# Designing an antibody against Baculoviral IAP repeat-containing protein 3

Our target is human Baculoviral IAP repeat-containing protein 3.

Target sequence: MGSSHHHHHHSSGLVPRGSHMLSCELYRMSTYSTFPAGVPVSERSLARAGFYYTGVNDKVKCFCCGLMLDNWKRGDSPTEKHKKLYPSCRFVQSLNSV

Starting antibody Fv, with heavy (H:) and light (L:) chains each numbered sequentially: VH: EVQLEQSGAELMKPGASVKISCKATGYTSPSLFIEWIKQRPGHSLEWIGEIEPKEGKTYYNEKVKGKVTFTADASSNTAYMQLSSLTSEDSAVYYCARREDGETYWGQGTTLTVSS VL: DIELTQSPATLSVTPGDSVSLSCRASQSVFIILHWYQQKSHESPRLLIKYASERLSGIPSRFSGSGSGTDFTLSINSVETEDFGVYFCQQDLRMPATFGGGTKLDIK

In silico complex, binder last:
Amino acid sequence: MGSSHHHHHHSSGLVPRGSHMLSCELYRMSTYSTFPAGVPVSERSLARAGFYYTGVNDKVKCFCCGLMLDNWKRGDSPTEKHKKLYPSCRFVQSLNSV
Amino acid sequence: EVQLEQSGAELMKPGASVKISCKATGYTSPSLFIEWIKQRPGHSLEWIGEIEPKEGKTYYNEKVKGKVTFTADASSNTAYMQLSSLTSEDSAVYYCARREDGETYWGQGTTLTVSS
Amino acid sequence: DIELTQSPATLSVTPGDSVSLSCRASQSVFIILHWYQQKSHESPRLLIKYASERLSGIPSRFSGSGSGTDFTLSINSVETEDFGVYFCQQDLRMPATFGGGTKLDIK
Repeated sequence: MGSSHHHHHHSSGLVPRGSHMLSCELYRMSTYSTFPAGVPVSERSLARAGFYYTGVNDKVKCFCCGLMLDNWKRGDSPTEKHKKLYPSCRFVQSLNSV
Repeated sequence: EVQLEQSGAELMKPGASVKISCKATGYTSPSLFIEWIKQRPGHSLEWIGEIEPKEGKTYYNEKVKGKVTFTADASSNTAYMQLSSLTSEDSAVYYCARREDGETYWGQGTTLTVSS
Repeated sequence: DIELTQSPATLSVTPGDSVSLSCRASQSVFIILHWYQQKSHESPRLLIKYASERLSGIPSRFSGSGSGTDFTLSINSVETEDFGVYFCQQDLRMPATFGGGTKLDIK
């Protein structure tokens, strides 16, 4: 081992064109630190659906297509709502694979 | 490909109202927003707000509250911005823009001149 | 609002020089920071999205770096077509905001 310890950030493969840290669900989760309590849809379900938090009310935005949604109701599925409103979003299409 | 065409330059008097249009071609989803941006001569860009054309949902910069109204006509793929009670501070180039699939498409700009 | 402070206000350079433009945010914008180029009498043109991702058709001499509050646009070997004004923009928090711009001038 070398004379110093350097922490190397490894990708298990080549990052596709257009990939960046916002393509990672956990990174999108980090934008939710000020997300309001009492919103009936979880931060994780929003992040899983491709959304990051805008800092205003419950308003979120897709990192891929730019779709912006707010006024979340109990029973809403962020993924299904995303797909319904913009089915051609490349992120949404990636979620449809088996 | 999305292309945005804006209405032509306007010369207006203080106190008047004006409506600027932004027509999109290649429009793929009415659920994506049209944004409006202001640029005064020699100044940076200022985000005014945005409209979702299908249902007419709008978001405004608080700085323009009461000054600006967005509307849209989904059948003609056209978004509109109305400015009211014009003053010389409203003299600027106004752009519409649309983000789609990682690209941002800009209109050519509409020059508004407000002079007494 | 998140303030973006660009420096320097003006860079005067000779074609072939390499330059770095700074953009600093008043609070973290994560990587949700974009770089635009605006030439005289034209609409802004998006160069770099999400701090470092170059758009299709943008020459490889342009690169972006940074995260959080401190961001850099680098132009390696400036060409005559690169002169103009460069703006950074965040759209993490509403309202979206732009920096004051850096003018890249020919020396």

Every structure and binding outcome here comes from prediction, not measurement.

## Round 1: H:Asp101 to Arg

We begin in CDR-H3, where H:Asp101 grazes Cys64, Cys65 and Tyr86 (unprefixed residues always belong to the target). Changing it to Arg is predicted to diminish binding sharply. No reliable pose emerges, perhaps because a long, positive side chain cannot fit here.

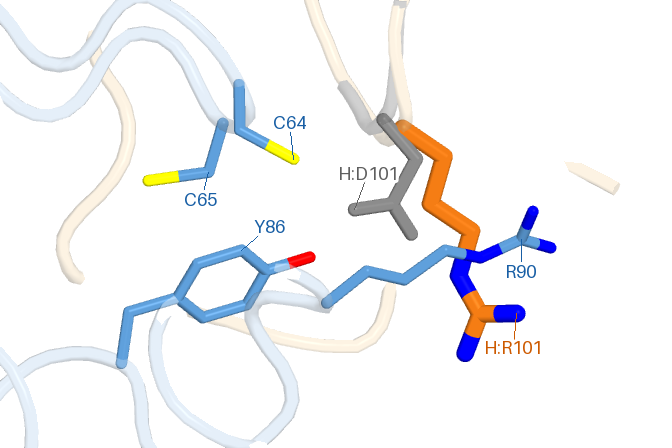
H:Asp101 to Arg, laid onto the earlier pose near Cys64, Cys65 and Tyr86, with the old side chain gray, the new orange and target residues blue. Here and below, any dashes link polar atoms that lie close in one sampled model; some don't hold up in repeat predictions, and the text doesn't count them.

## Round 2: L:Ser56 to Phe and L:Leu92 to Trp

Now two aromatics go in together. L:Ser56 has no lasting target contact, while L:Leu92 rests against Tyr52. Predicted affinity decreases steeply, and the complex cannot be placed with confidence. Trp may crowd Tyr52, but we cannot separate the substitutions.

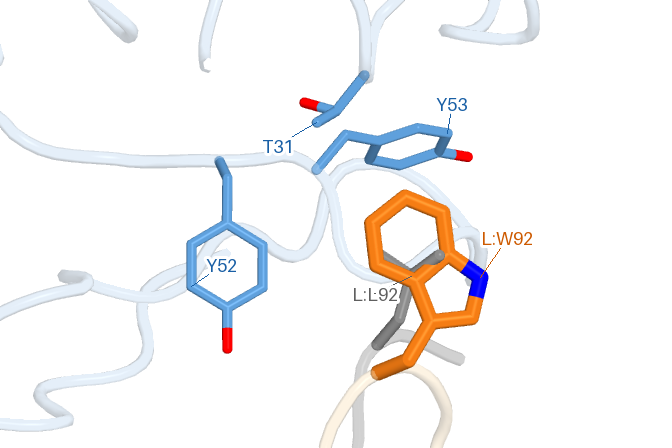
L:Leu92 to Trp beside Thr31, Tyr52 and Tyr53.

## Round 3: H:Lys57 to Tyr and L:Tyr50 to Glu

H:Lys57 forms a salt bridge with Asp70, and L:Tyr50 lies against Leu22 while hydrogen bonding to the Phe63 backbone. With both replaced, the design ranks far worse and has no dependable pose. Losing the charge pair could be responsible, as could putting an acid against a hydrophobic patch.

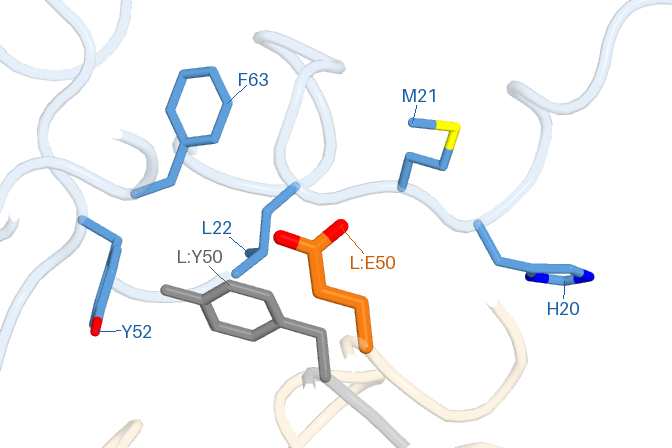
L:Tyr50 to Glu near Leu22, Tyr52 and Phe63.

## Round 4: H:Ser31 to Tyr and H:Arg99 to Phe

In CDR-H1, H:Ser31 touches Leu85 and hydrogen bonds to its backbone. In CDR-H3, H:Arg99 sits near Lys61, positive against positive. Predicted binding is improved, and this pair becomes our baseline.

The pose shifts. H:Tyr31 keeps the Leu85 contact without the hydrogen bond, H:Phe99 settles onto Cys65 and Gly66, and H:Asp101 gains a backbone hydrogen bond with Cys65. Trading repulsion for packing plausibly helps, though neither substitution can take sole credit.

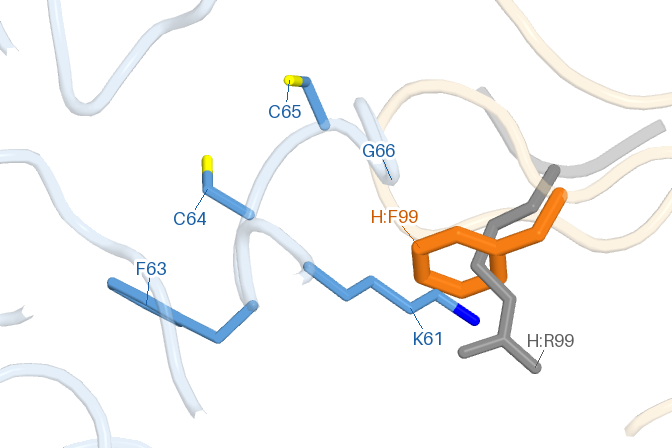
H:Arg99 to Phe near Lys61, Cys65 and Gly66.

## Round 5: H:Tyr31 to Arg

What about Arg in place of the ring that leans on Leu85? This variant is expected to be a weaker binder. The pose moves and H:Arg31 only brushes Leu67 and Leu85, suggesting that a flexible, charged chain covers these leucines poorly.

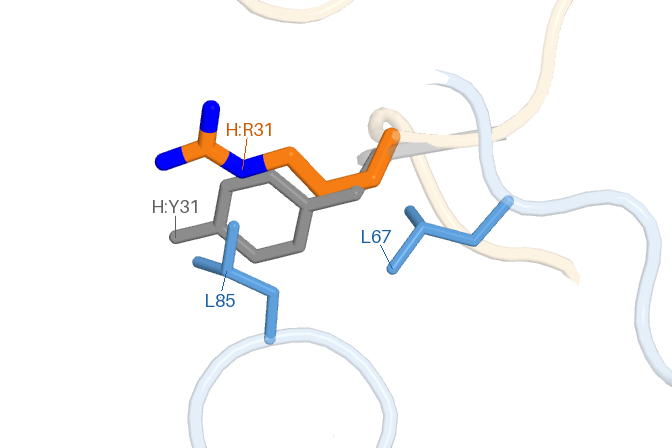
H:Tyr31 to Arg beside Leu67 and Leu85.

## Round 6: H:Glu100 to Gln

H:Glu100 hydrogen bonds to Tyr86, and Gln offers nearly the same shape without the charge. Predicted affinity increases, so we carry it forward. The hydrogen bond remains, and the contacts don't explain the gain. Possibly a neutral amide is easier to bury.

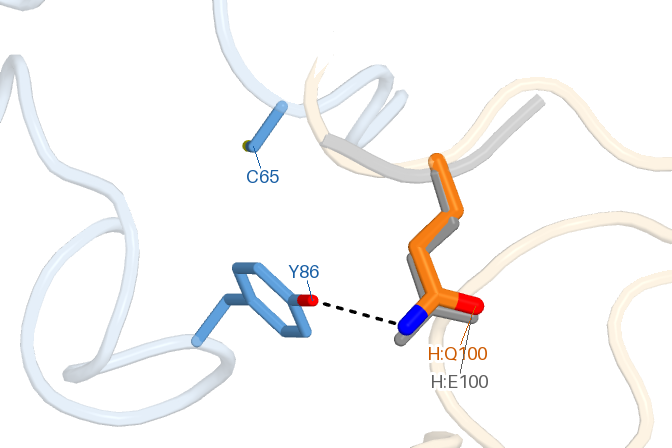
H:Glu100 to Gln near Cys65 and Tyr86.

## Round 7: H:Asp101 to Asn and L:Phe30 to Gly

H:Asp101 now bonds to the Cys65 backbone and both packs and hydrogen bonds with Tyr86. In CDR-L1, L:Phe30 covers Tyr27, Ser30 and Thr31 on a target helix. Together, these substitutions are predicted to diminish binding greatly. We get no trustworthy pose, and either the missing charge or the missing ring might be why.

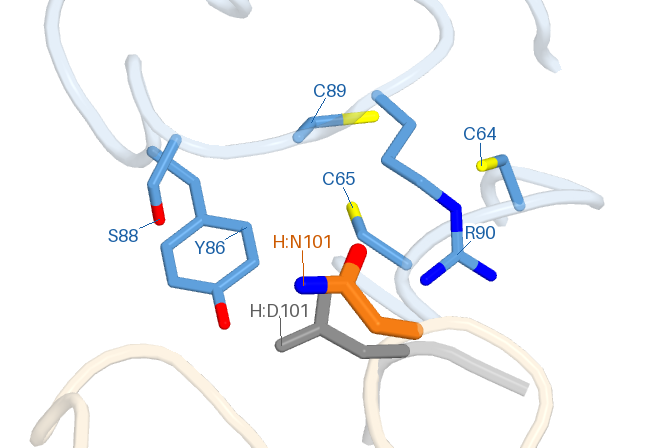
H:Asp101 to Asn near Cys65, Tyr86 and Arg90.

## Round 8: H:Leu32 to Ser

Back in CDR-H1, H:Leu32 nestles against Leu67 and Tyr86. With Ser here, predicted binding is severely reduced. The model finds no convincing pose, probably because a small side chain leaves this hydrophobic spot unfilled.

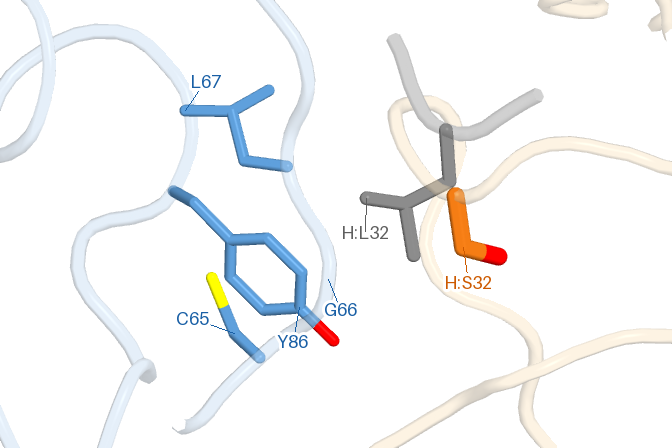
H:Leu32 to Ser beside Leu67 and Tyr86.

## Round 9: L:Ile32 to Leu

On the light chain, L:Ile32 contacts Leu22 and Tyr52, and we swap it for its isomer. The design ranks worse. Leu keeps those partners, but L:Tyr50 stops packing against Phe63, so branching may matter to how neighbors fit.

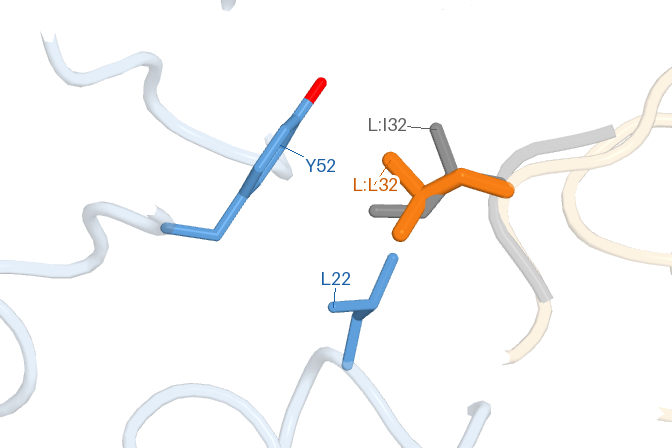
L:Ile32 to Leu beside Leu22 and Tyr52.

## Round 10: L:Phe30 to Gly and L:Arg93 to His

We again remove the ring over Tyr27, Ser30 and Thr31. We also replace L:Arg93 in CDR-L3, which hydrogen bonds to the backbones of Thr31 and Tyr53 and touches Gly55. Predicted affinity decreases.

L:Gly30 hardly reaches Tyr27, L:His93 only skims Thr54, and neighboring contacts with Met21 and Leu22 disappear. Both substitutions probably loosen the light chain's hold. A pose survives, though, hinting that H:Asn101 contributed to the larger loss in round 7.

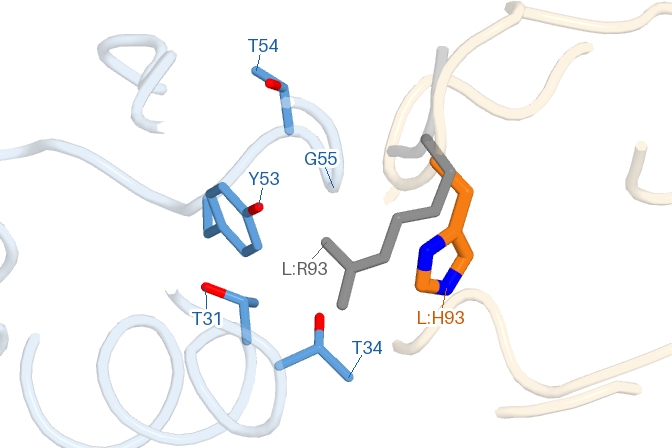
L:Arg93 to His near Thr31, Tyr53 and Thr54.

## Round 11: H:Tyr31 to Leu

This time the ring against Leu85 gives way to an aliphatic side chain. Predicted binding is reduced. H:Leu31 makes no consistent target contact, so hydrophobicity alone seems insufficient without the reach or flat face of Tyr.

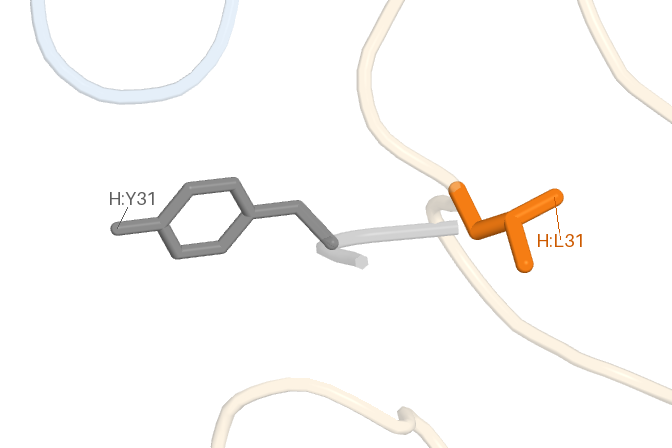
H:Tyr31 to Leu, with the old binder laid onto the new pose and no target residue close enough to draw.

## Round 12: H:Ser29 to Asp and H:Tyr31 to Thr

H:Ser29 touches Tyr86, next to where H:Tyr31 meets Leu85. Changing both gives what is expected to be a much weaker binder. H:Asp29 still contacts Tyr86, while H:Thr31 just grazes Leu67, Leu85 and Tyr86. Losing the ring probably hurts again, and the new charge may add to the cost.

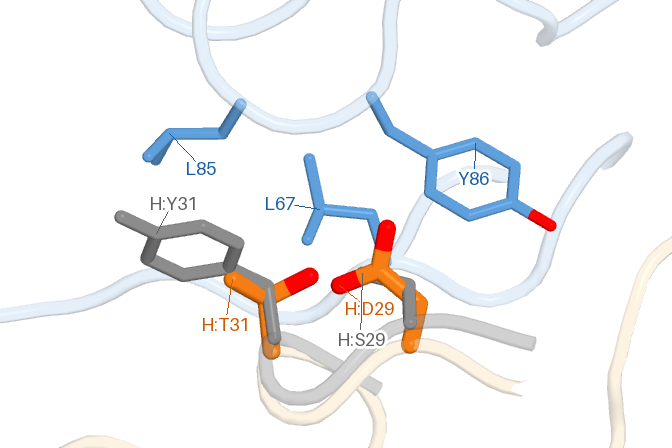
H:Ser29 to Asp and H:Tyr31 to Thr near Leu67, Leu85 and Tyr86.

## Round 13: L:Glu53 to Tyr

In CDR-L2, L:Glu53 hydrogen bonds to Ser19, in what looks like the target's expression tag. Tyr ranks worse than the baseline. It rests on His20 instead, and L:Met94 loses its backbone hydrogen bond with Thr54. The new packing apparently fails to repay those bonds.

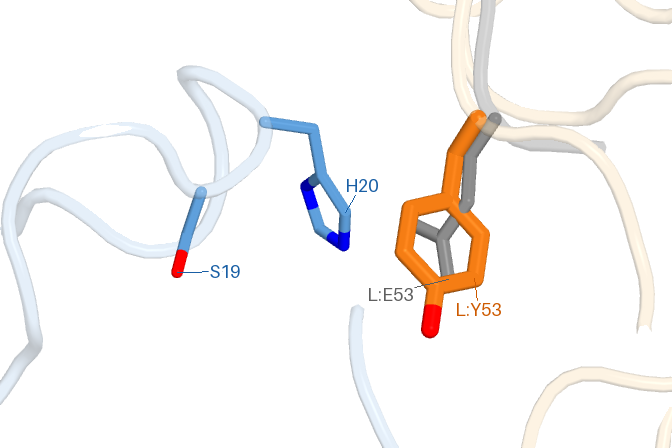
L:Glu53 to Tyr beside Ser19 and His20.

## Round 14: H:Phe33 to Ala

H:Phe33 lies against Met68 on a target strand, and we trim it to a methyl group. This is predicted to boost binding, and it joins the baseline.

H:Ala33 has no regular target contact, but H:Glu50 and L:Met94 now pack against Met68. Meanwhile, H:Tyr59 lets go of Lys59 and Asp70. With contacts both gained and lost, the cause is uncertain, but removing the ring may let its neighbors settle closer.

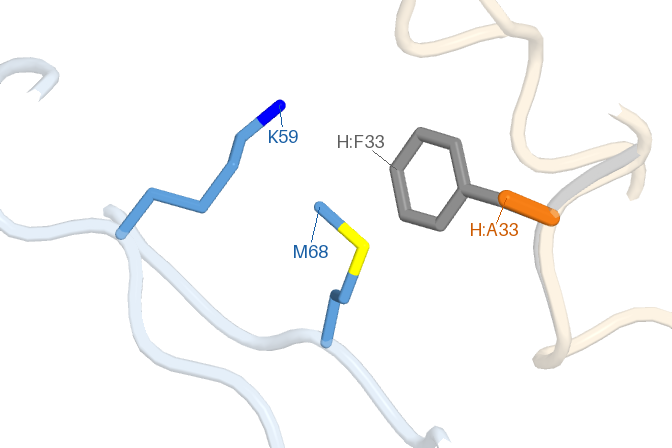
H:Phe33 to Ala near Lys59 and Met68.

## Round 15: H:Leu32 to Ala

We make the same cut next door, where H:Leu32 meets Leu67 and Tyr86. Predicted affinity decreases dramatically. H:Ala32 holds onto neither. Taken with Ser earlier, this suggests the site needs hydrophobic bulk, and being nonpolar is not enough.

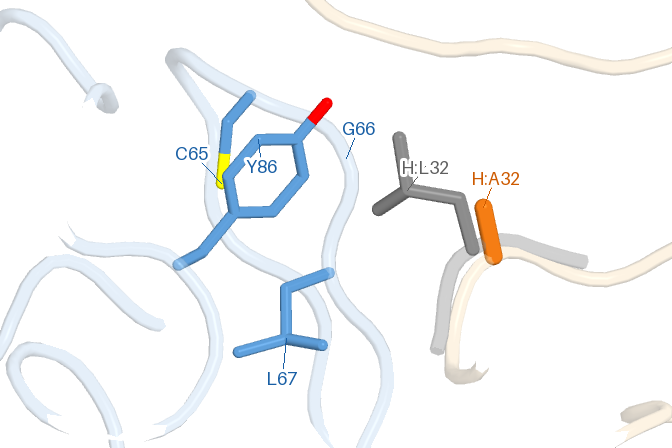
H:Leu32 to Ala beside Leu67 and Tyr86.

## Round 16: L:Asp91 to Arg

In CDR-L3, L:Asp91 forms a salt bridge with Lys61 and hydrogen bonds to Tyr52. Reversing its charge is predicted to diminish binding. L:Arg91 scarcely meets either residue, and some heavy-chain packing is lost, including H:Phe99 on Cys65. Lys61 most likely favors an acidic partner.

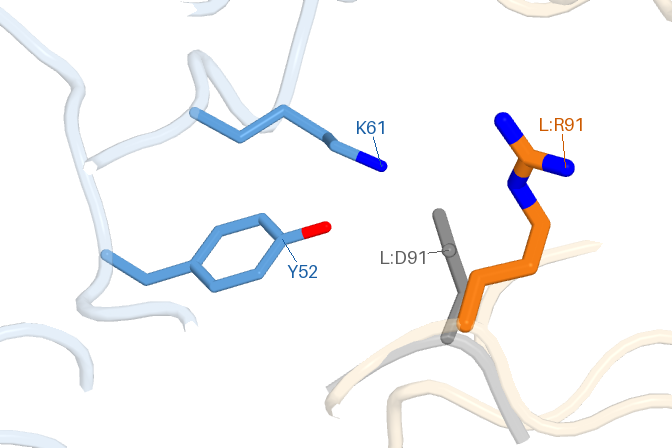
L:Asp91 to Arg beside Tyr52 and Lys61.

## Round 17: L:Arg93 to Lys

Here we keep the positive charge but change the group that bonds to the Thr31 and Tyr53 backbones. The variant is expected to be a weaker binder. L:Lys93 makes only glancing contact with Thr34, Thr54 and Gly55, and a new salt bridge from H:Glu50 to Lys59 does not compensate. Like His, Lys seems unable to match the reach and hydrogen bonding of Arg.

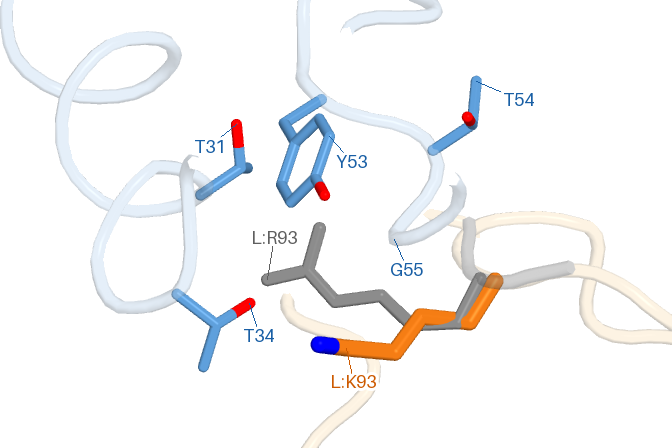
L:Arg93 to Lys near Thr31, Thr34, Tyr53, Thr54 and Gly55.

## What this target wants

Our best design comes from round 14 and carries H:Ser31 to Tyr, H:Phe33 to Ala, H:Arg99 to Phe and H:Glu100 to Gln. It ranks far better than the start, with a confidently predicted interface.

Final sequence: VH: EVQLEQSGAELMKPGASVKISCKATGYTSPYLAIEWIKQRPGHSLEWIGEIEPKEGKTYYNEKVKGKVTFTADASSNTAYMQLSSLTSEDSAVYYCARFQDGETYWGQGTTLTVSS VL: DIELTQSPATLSVTPGDSVSLSCRASQSVFIILHWYQQKSHESPRLLIKYASERLSGIPSRFSGSGSGTDFTLSINSVETEDFGVYFCQQDLRMPATFGGGTKLDIK

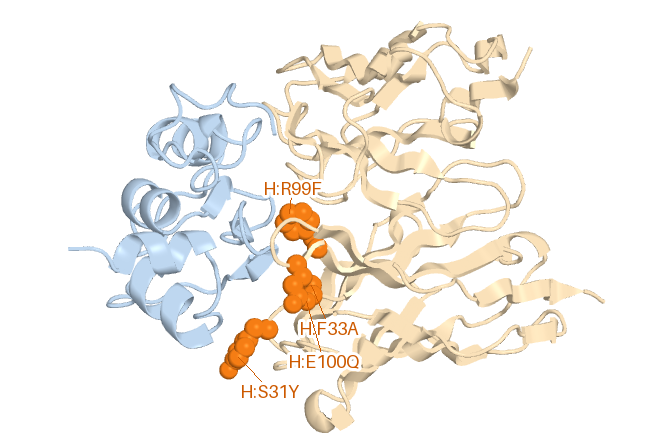
The whole final complex, with the target pale blue, the binder pale orange and the changed side chains as orange spheres.

So what do the predictions favor? On the heavy chain, they favor hydrophobic bulk from H:Leu32 against Leu67 and Tyr86, with the ring of H:Tyr31 on Leu85. Tyr86 also takes hydrogen bonds from neutral H:Gln100 and acidic H:Asp101. H:Phe99 appears to suit Cys65 and Gly66, though it is never tested alone. Near Met68, small H:Ala33 is preferred to Phe.

On the light chain, they favor branched L:Ile32 against Leu22 and Tyr52, acidic L:Asp91 facing Lys61, and L:Arg93 reaching the target's backbone. L:Phe30, L:Tyr50, L:Leu92 and the H:Lys57 salt bridge to Asp70 look worth keeping, on the weaker evidence of paired substitutions. L:Glu53 is preferred to Tyr, but its partner may be absent from the natural protein.

Finally, the predictions argue against shrinking H:Leu32, giving up the H:Tyr31 ring, placing positive charge near Lys61 or at H:101, and assuming that a similar side chain will do as well.